The target is ADP-ribosylation factor-like protein 2-binding protein from Danio rerio.

Target sequence: MVDMQSLDEEDFSVSKSSDADAEFDIVIGNIEDIIMEDEFQHLQQSFMEKYYLEFDDSEENKLSYTPIFNEYIEILEKHLEQQLVERIPGFNMDAFTHSLKQHKDEVSGDILDMLLTFTDFMAFKEMFTDYRAEKEGRGLDLSTGLVVKSLNSSSASPLTPSMASQSI

Starting minibinder: SSEEAREFFERADELEERVREYLANDPRMQQNYLLILEDFRKKGEEYARNGEPFDELFEYLDEFEALLEEFIRKNQ

Structure prediction before any mutation:
Amino acid sequence: MVDMQSLDEEDFSVSKSSDADAEFDIVIGNIEDIIMEDEFQHLQQSFMEKYYLEFDDSEENKLSYTPIFNEYIEILEKHLEQQLVERIPGFNMDAFTHSLKQHKDEVSGDILDMLLTFTDFMAFKEMFTDYRAEKEGRGLDLSTGLVVKSLNSSSASPLTPSMASQSI
Amino acid sequence: SSEEAREFFERADELEERVREYLANDPRMQQNYLLILEDFRKKGEEYARNGEPFDELFEYLDEFEALLEEFIRKNQ
Repeated sequence: MVDMQSLDEEDFSVSKSSDADAEFDIVIGNIEDIIMEDEFQHLQQSFMEKYYLEFDDSEENKLSYTPIFNEYIEILEKHLEQQLVERIPGFNMDAFTHSLKQHKDEVSGDILDMLLTFTDFMAFKEMFTDYRAEKEGRGLDLSTGLVVKSLNSSSASPLTPSMASQSI
Repeated sequence: SSEEAREFFERADELEERVREYLANDPRMQQNYLLILEDFRKKGEEYARNGEPFDELFEYLDEFEALLEEFIRKNQ
């Protein structure tokens, strides 16, 4: 019967790069599990609903966004880190963040995009402006595939060059 | 006035030094505070060109400083 954690085998490998790749894959797999759990999704949804009206489409970085960003980190990233620490012996968030920069091409774009909202304020701000646009029925675009009748803004024929200028 | 503009930019410079020094180990929050200061500087340049009073901009700096100081204290 195999040990439930095979703990000694991973410690024994002591190898360098192949063990680091396996540890990275384990972390990504756990992140995928955690973000699909009801608890994480509820935390994220509740947070977005609480603050999305504060974000508009301006390029200004309002001072009011700063405490919101800090709260996001304290609630959502901390939850993710706590879950990873519980599931992965020896987990270190800083080491993972460093490893992520080296392996980002191996991560699904959805996971990478979510992780960037914890480390890049502009990605965090964009998450909110996109969310608000969707809530207001304007931001539907192909990447979300949400509302097909995107008649809100598009009225038009968005993809034909009649956007700004007439067919020409 | 030109004296208001000088005082404003001097305060912004001092706050930037504090952000870079005290948030050196928190690059994401450092980035956030620095982006806000850059926007404040752009507003200061516009107000100076238009001869507008700086009262509102000094309020922004006061609020910025209060948030920064609270963040630093909470994370010491």

All structures and binding outcomes here are computer predictions, not measurements.

Round 1 makes the replacements R28F, Y33L and F71S in the starting binder, the first parent. R28 lies against target F69, I73 and T119, forms a salt bridge with E77 and hydrogen-bonds to the F118 backbone, while Y33 and F71 touch target T66 and N70, respectively. Against the parent, the set is predicted to make a far poorer binder, with no reliable pose. Phenylalanine cannot make arginine's polar bonds, which is one plausible cause.

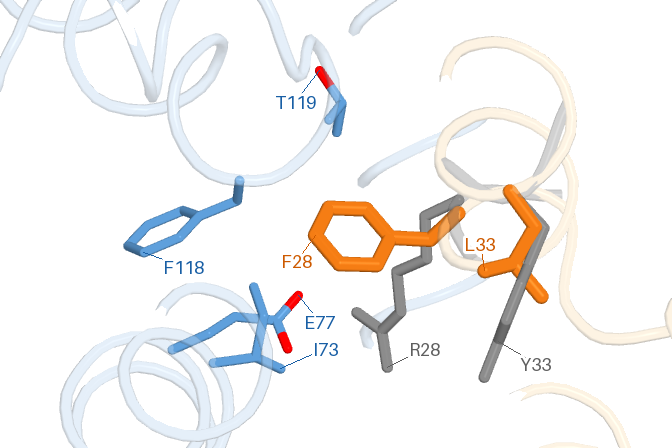
R28F and Y33L near target I73, E77, F118 and T119, with the parent overlaid on the new pose; old side chains are gray, new ones orange and target residues blue. Only one of the repeated predictions is pictured each time, with dashes for its possible hydrogen bonds; some don't hold up in repeat predictions, and the text doesn't count them.

Round 2 tries Y33L alone, where the helix 2 tyrosine rests on target T66. Predicted engagement is comparable to that of the parent, which stays. Leucine still meets T66, and binder M29 and F71 join it there, while R28 loses target T119. The tyrosine ring and hydroxyl seem dispensable, so the round 1 loss probably involves the other replacements.

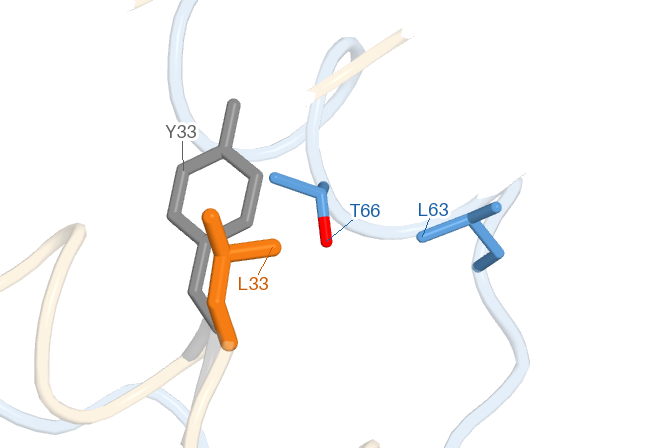
Y33L beside target L63 and T66.

Round 3 combines N32Q, D39S and F71M. N32 hydrogen-bonds to target T66 and also touches F69 and F121, D39 bonds to the backbone and side chain of target N61, and F71 meets target N70. With these replacements, the binder is expected to grip worse. Q32 keeps the packing but loses the hydrogen bond, S39 loses the side-chain bond, and M71 only grazes N70. Added packing elsewhere apparently does not make up for these losses.

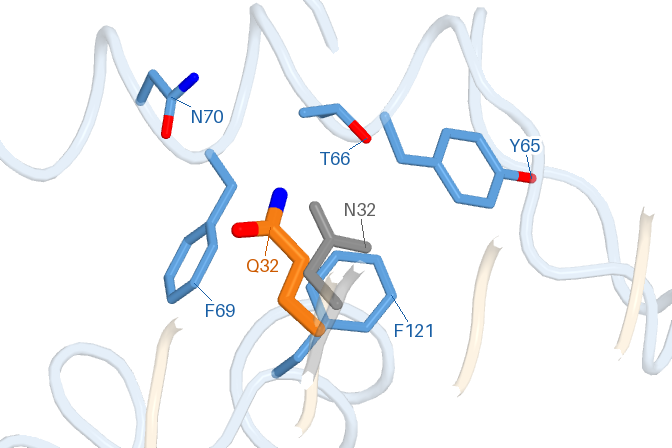
N32Q among target T66, F69, N70 and F121.

Round 4 introduces L35A, I36M and D39S along helix 2. L35 covers target F121 and M122, I36 sits against target N61 and L63, and D39 bonds to that same N61. The modelled association weakens greatly, and the binder finds no dependable placement. Alanine may leave a hydrophobic patch uncovered, though its effect cannot be separated from the others.

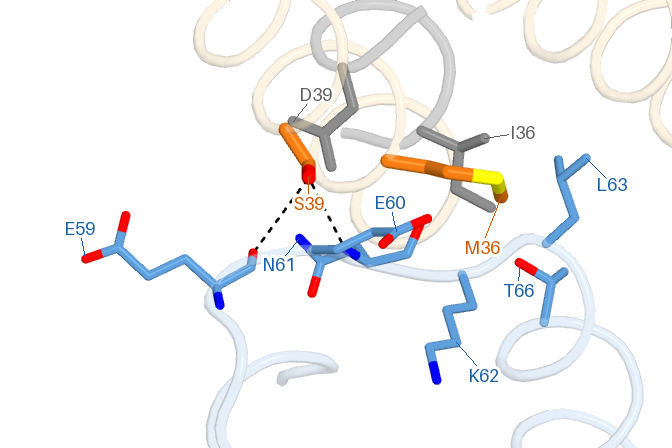
D39S and I36M beside target E60, N61, K62 and L63.

Round 5 brings I36S together with Y60M and L67V on helix 3. I36 and L67 both press on target L63, which binder Y60 only brushes. The predicted interaction is far weaker than the parent's, and no clear pose emerges. Shortening two hydrophobic side chains plausibly opens the pocket that receives the target's leucine.

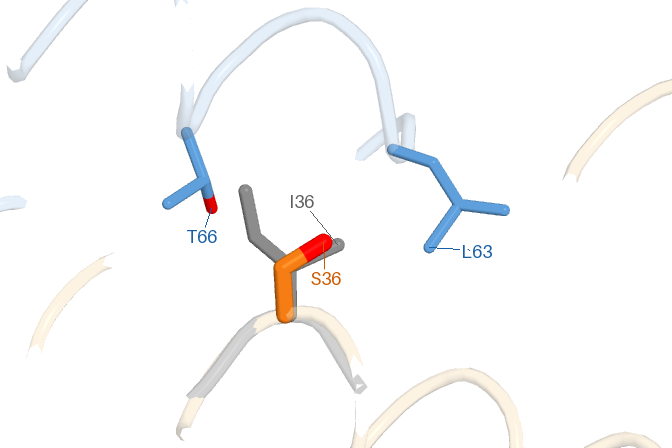
I36S near target L63 and T66, with the parent overlaid on the new pose.

Round 6 tests Q31W, replacing a helix 2 glutamine that hydrogen-bonds to the backbone of target F121. The replacement is predicted to leave a poorer binder than the parent. Tryptophan merely skims target D120, and the salt bridge from binder K43 to target E60 also disappears. The large ring seems to give up a well-placed bond without finding a surface to cover in return.

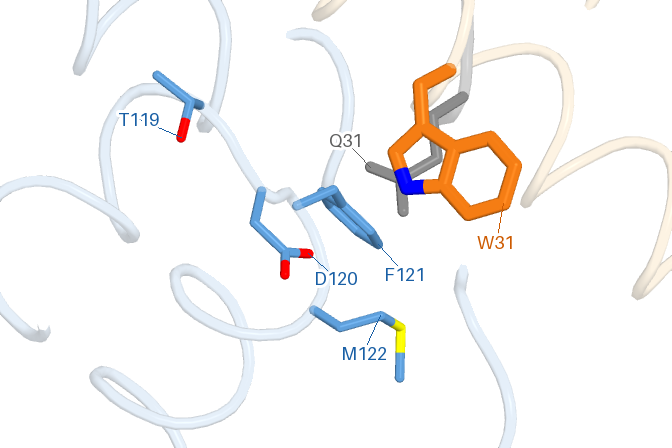
Q31W beside target T119, D120, F121 and M122.

Round 7 makes M29D, at a helix 2 methionine that leans on target F69. Computed engagement is sharply reduced, leaving no trustworthy pose. The likely reason is that a short, charged side chain removes hydrophobic contact and is costly to bury beside an aromatic ring.

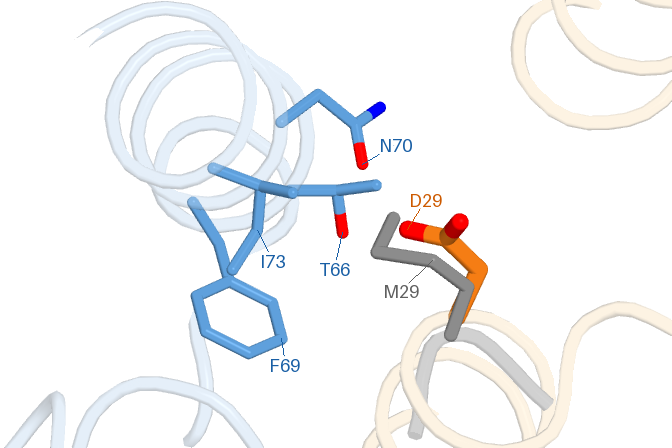
M29D with target T66, F69, N70 and I73.

Round 8 combines Q31I, Y33Q and F71K. Q31 bonds to the target's F121 backbone, Y33 touches target T66, and F71 touches target N70. This binder is predicted to grip far worse, and its position is too uncertain to assign contacts. Isoleucine cannot supply the glutamine's hydrogen bond, and two aromatic surfaces turn polar; either change could contribute.

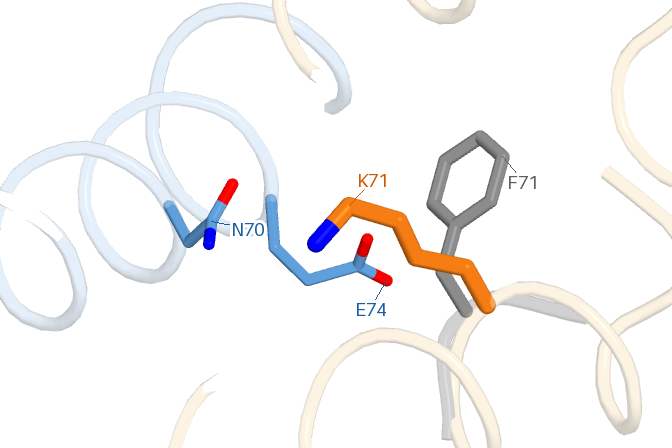
F71K near target N70 and E74, with the parent overlaid on the new pose.

Round 9 tries M29F, again replacing the methionine that contacts target F69. Relative to the parent, the modelled association strengthens, and this design becomes the new parent. F29 spreads across target T66, F69, N70 and I73, although binder N32 slips off F69. A broad, nonpolar ring appears to cover this face of the target helix better than methionine does, a reading that also fits the loss with aspartate.

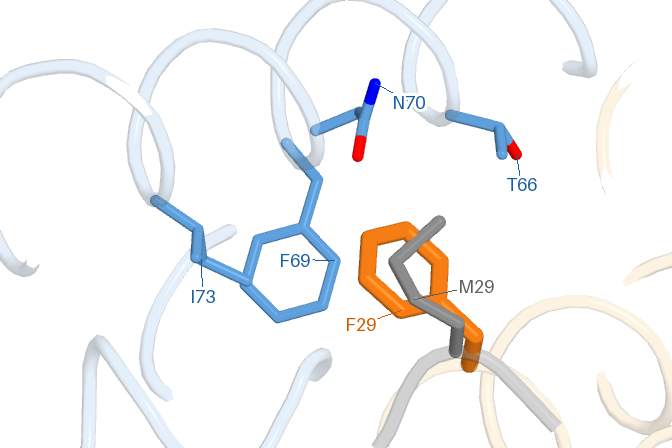
M29F with target T66, F69, N70 and I73.

Round 10 applies D39S alone. In this parent, D39 touches target E60 and bonds to both the backbone and side chain of N61. The predicted interaction roughly matches that of the parent, which is retained. Serine keeps the E60 contact and the backbone bond, and binder N32 regains target F69. The side-chain bond may matter little, or its loss may be offset by removing a negative charge beside an acidic loop.

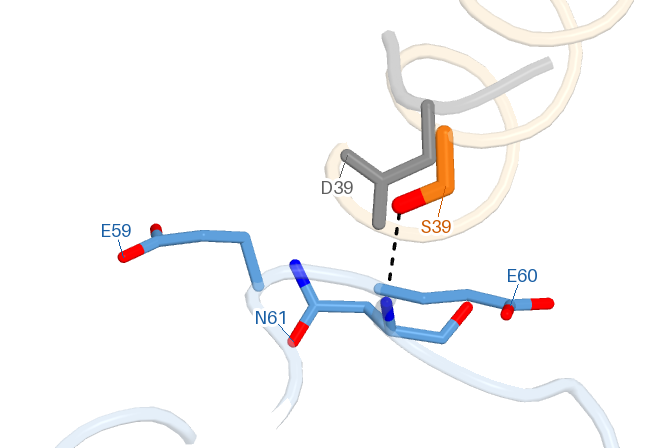
D39S beside target E59, E60 and N61.

Round 11 joins D39S to G44A on helix 2 and K74R on helix 3. D39 meets target E60 and N61, whereas G44 and K74 have no lasting contact with the target. The set is predicted to give a slightly better binder, and all three replacements carry forward. S39 lies against E60 and N61 with the backbone bond intact, A44 stays clear, and R74 just reaches target E74. Since D39S alone is neutral, the small gain probably involves its companions, perhaps through alanine steadying the helix.

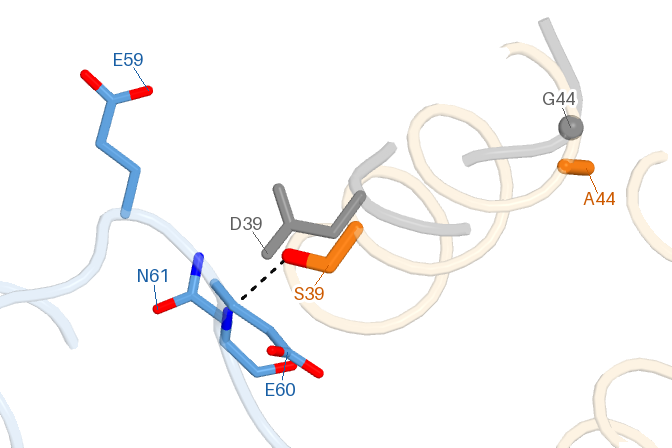
D39S and G44A, shown with target E59, E60 and N61.

Round 12 makes R28Y, N32H, F64M and L67V. R28 bonds to target E77 and the F118 backbone, N32 bonds to target T66, and F64 and L67 both rest on target L63. Predicted engagement falls far below the parent's, with no credible pose. The replacements may disturb polar anchors and hydrophobic packing at once, so none can be singled out.

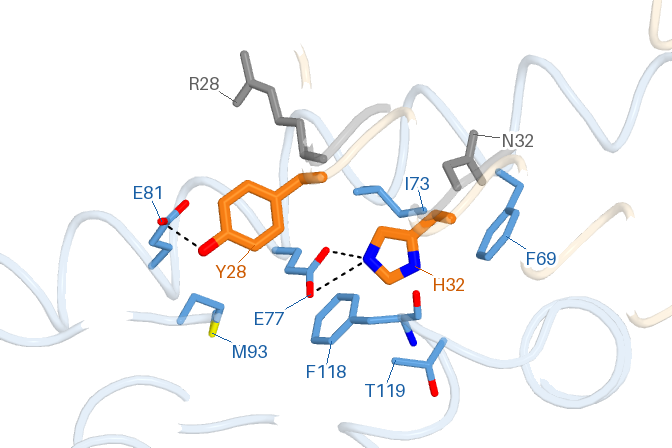
N32H and R28Y with target F69, I73, E77 and F118, the parent overlaid on the new pose.

Round 13 introduces S1P, E17A, I36V and Y60D. S1 at the binder's tip and E17 on helix 1 make no regular target contact, I36 touches target N61, K62 and L63, and Y60 brushes L63. With this set, the binder is expected to grip far better, and it becomes the parent. V36 keeps N61 and L63 but leaves K62, D60 hardly meets L63, and P1 and A17 remain off the interface. These contacts do not explain so large a gain. Valine may fit the target loop more easily, or the other replacements may act through the binder's fold.

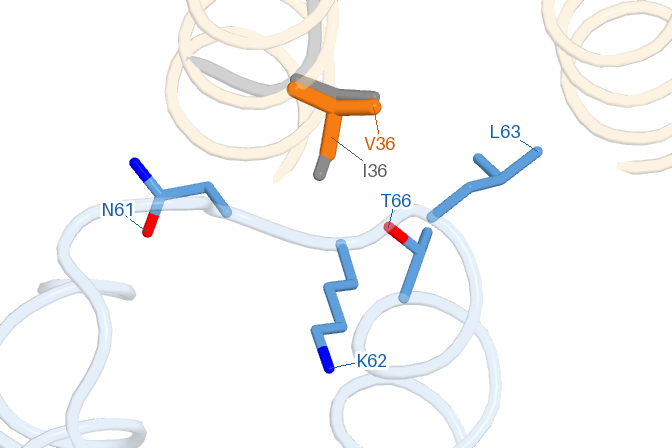
I36V beside target N61, K62, L63 and T66.

Round 14 combines R28M, S39L, K43Y and F71H. R28 and K43 form salt bridges with target E77 and E60, respectively, S39 bonds to the target's N61 backbone, and F71 rests on target N70. The computed interaction is far weaker than the parent's, and no settled pose results. Removing two positive charges that pair with target glutamates is a likely contributor, as is losing the serine hydroxyl.

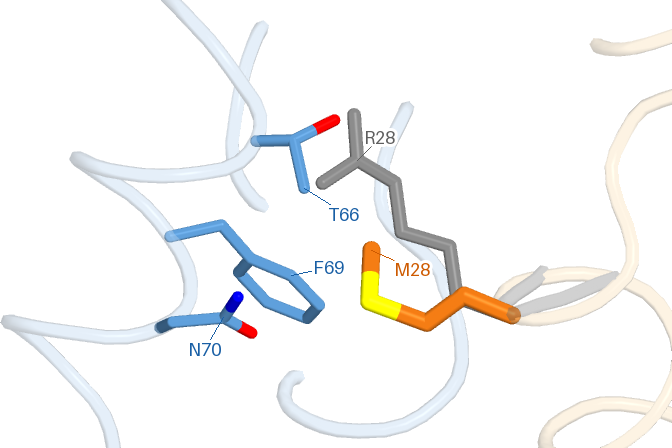
R28M with target T66, F69 and N70, the parent overlaid on the new pose.

Round 15 makes Q31S and restores two starting residues through V36I and S39D. Q31 now bonds to target D120 as well as the F121 backbone, V36 touches target N61 and L63, and S39 meets target E60 and N61. The prediction is a far poorer binder than the parent. S31 loses steady contact, while I36 keeps valine's partners, D39 regains its bond to the N61 side chain, and binder R74 gains a salt bridge with target E74. Serine is probably too short to stand in for glutamine, though the return to isoleucine may also cost something.

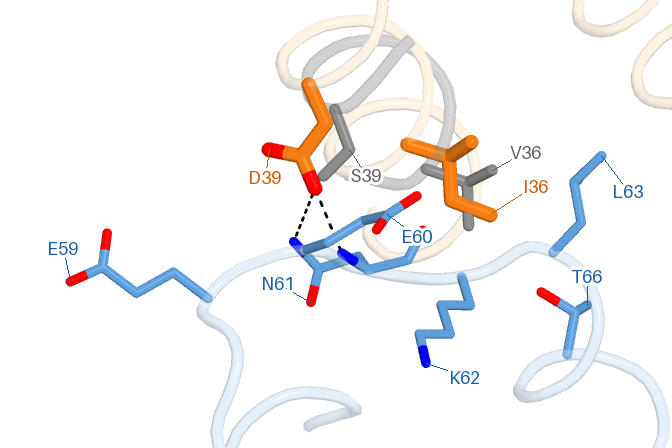
V36I and S39D beside target E60, N61, K62 and L63.

Round 16 repeats Q31S, V36I and S39D and adds N32M, where the asparagine bonds to target T66 and lies against F69 and F121. Modelled engagement is again greatly reduced relative to the parent. M32 preserves the packing without the hydrogen bond, S31 remains detached, and I36 and D39 both contact the target loop around N61. Binder E63 picks up target L63, but R28, F29 and L35 lose target F69, I73 and N61, respectively. The shared replacements could account for the drop, so the effect of N32M is unclear.

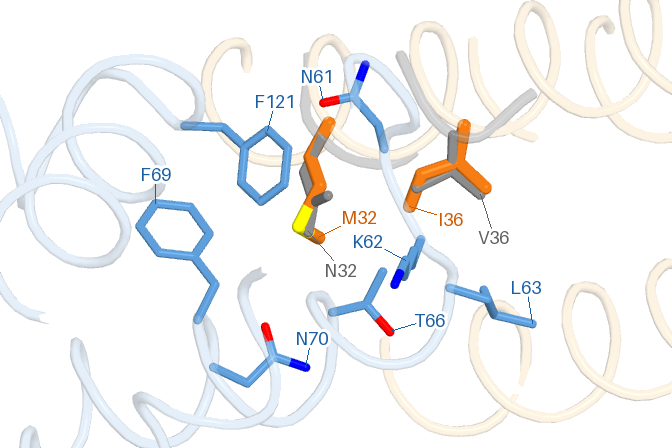
N32M and V36I among target N61, L63, T66, F69 and F121.

The best design comes from round 13 and is predicted to bind far better than the start, in a confidently modelled pose. It carries S1P, E17A, M29F, I36V, D39S, G44A, Y60D and K74R.

Final sequence: PSEEAREFFERADELEARVREYLANDPRFQQNYLLVLESFRKKAEEYARNGEPFDELFEDLDEFEALLEEFIRRNQ

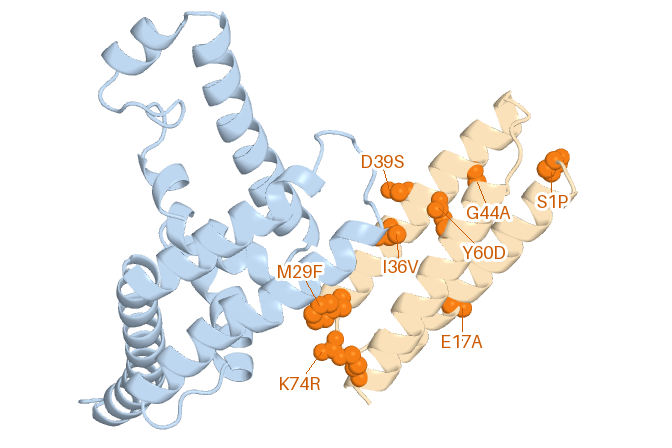
The final complex, with the target pale blue, the binder pale orange and side chains that differ from the start as orange spheres.

The predictions favor a binder whose helix 2 carries most of the interface, supported by helix 3. The clearest preferences come from single replacements. Position 29 suits a large nonpolar ring against target F69, N70 and I73, and fares badly with aspartate. Position 31 prefers glutamine, which reaches target D120 and the F121 backbone, to bulky tryptophan. Position 33 accepts tyrosine or leucine, and position 39 accepts aspartate or serine, both of which bond to the target's N61 backbone.

With less certainty, because the evidence comes from combined replacements, the predictions favor keeping R28 and K43 opposite target E77 and E60, and N32 bonded to target T66. They also favor hydrophobic cover from L35 on target M122, from F71 on target N70, and from V36, F64 and L67 around target L63. Combinations that strip out those charges and hydrogen bonds, or cut positions 35 and 36 down to alanine or serine, are best avoided.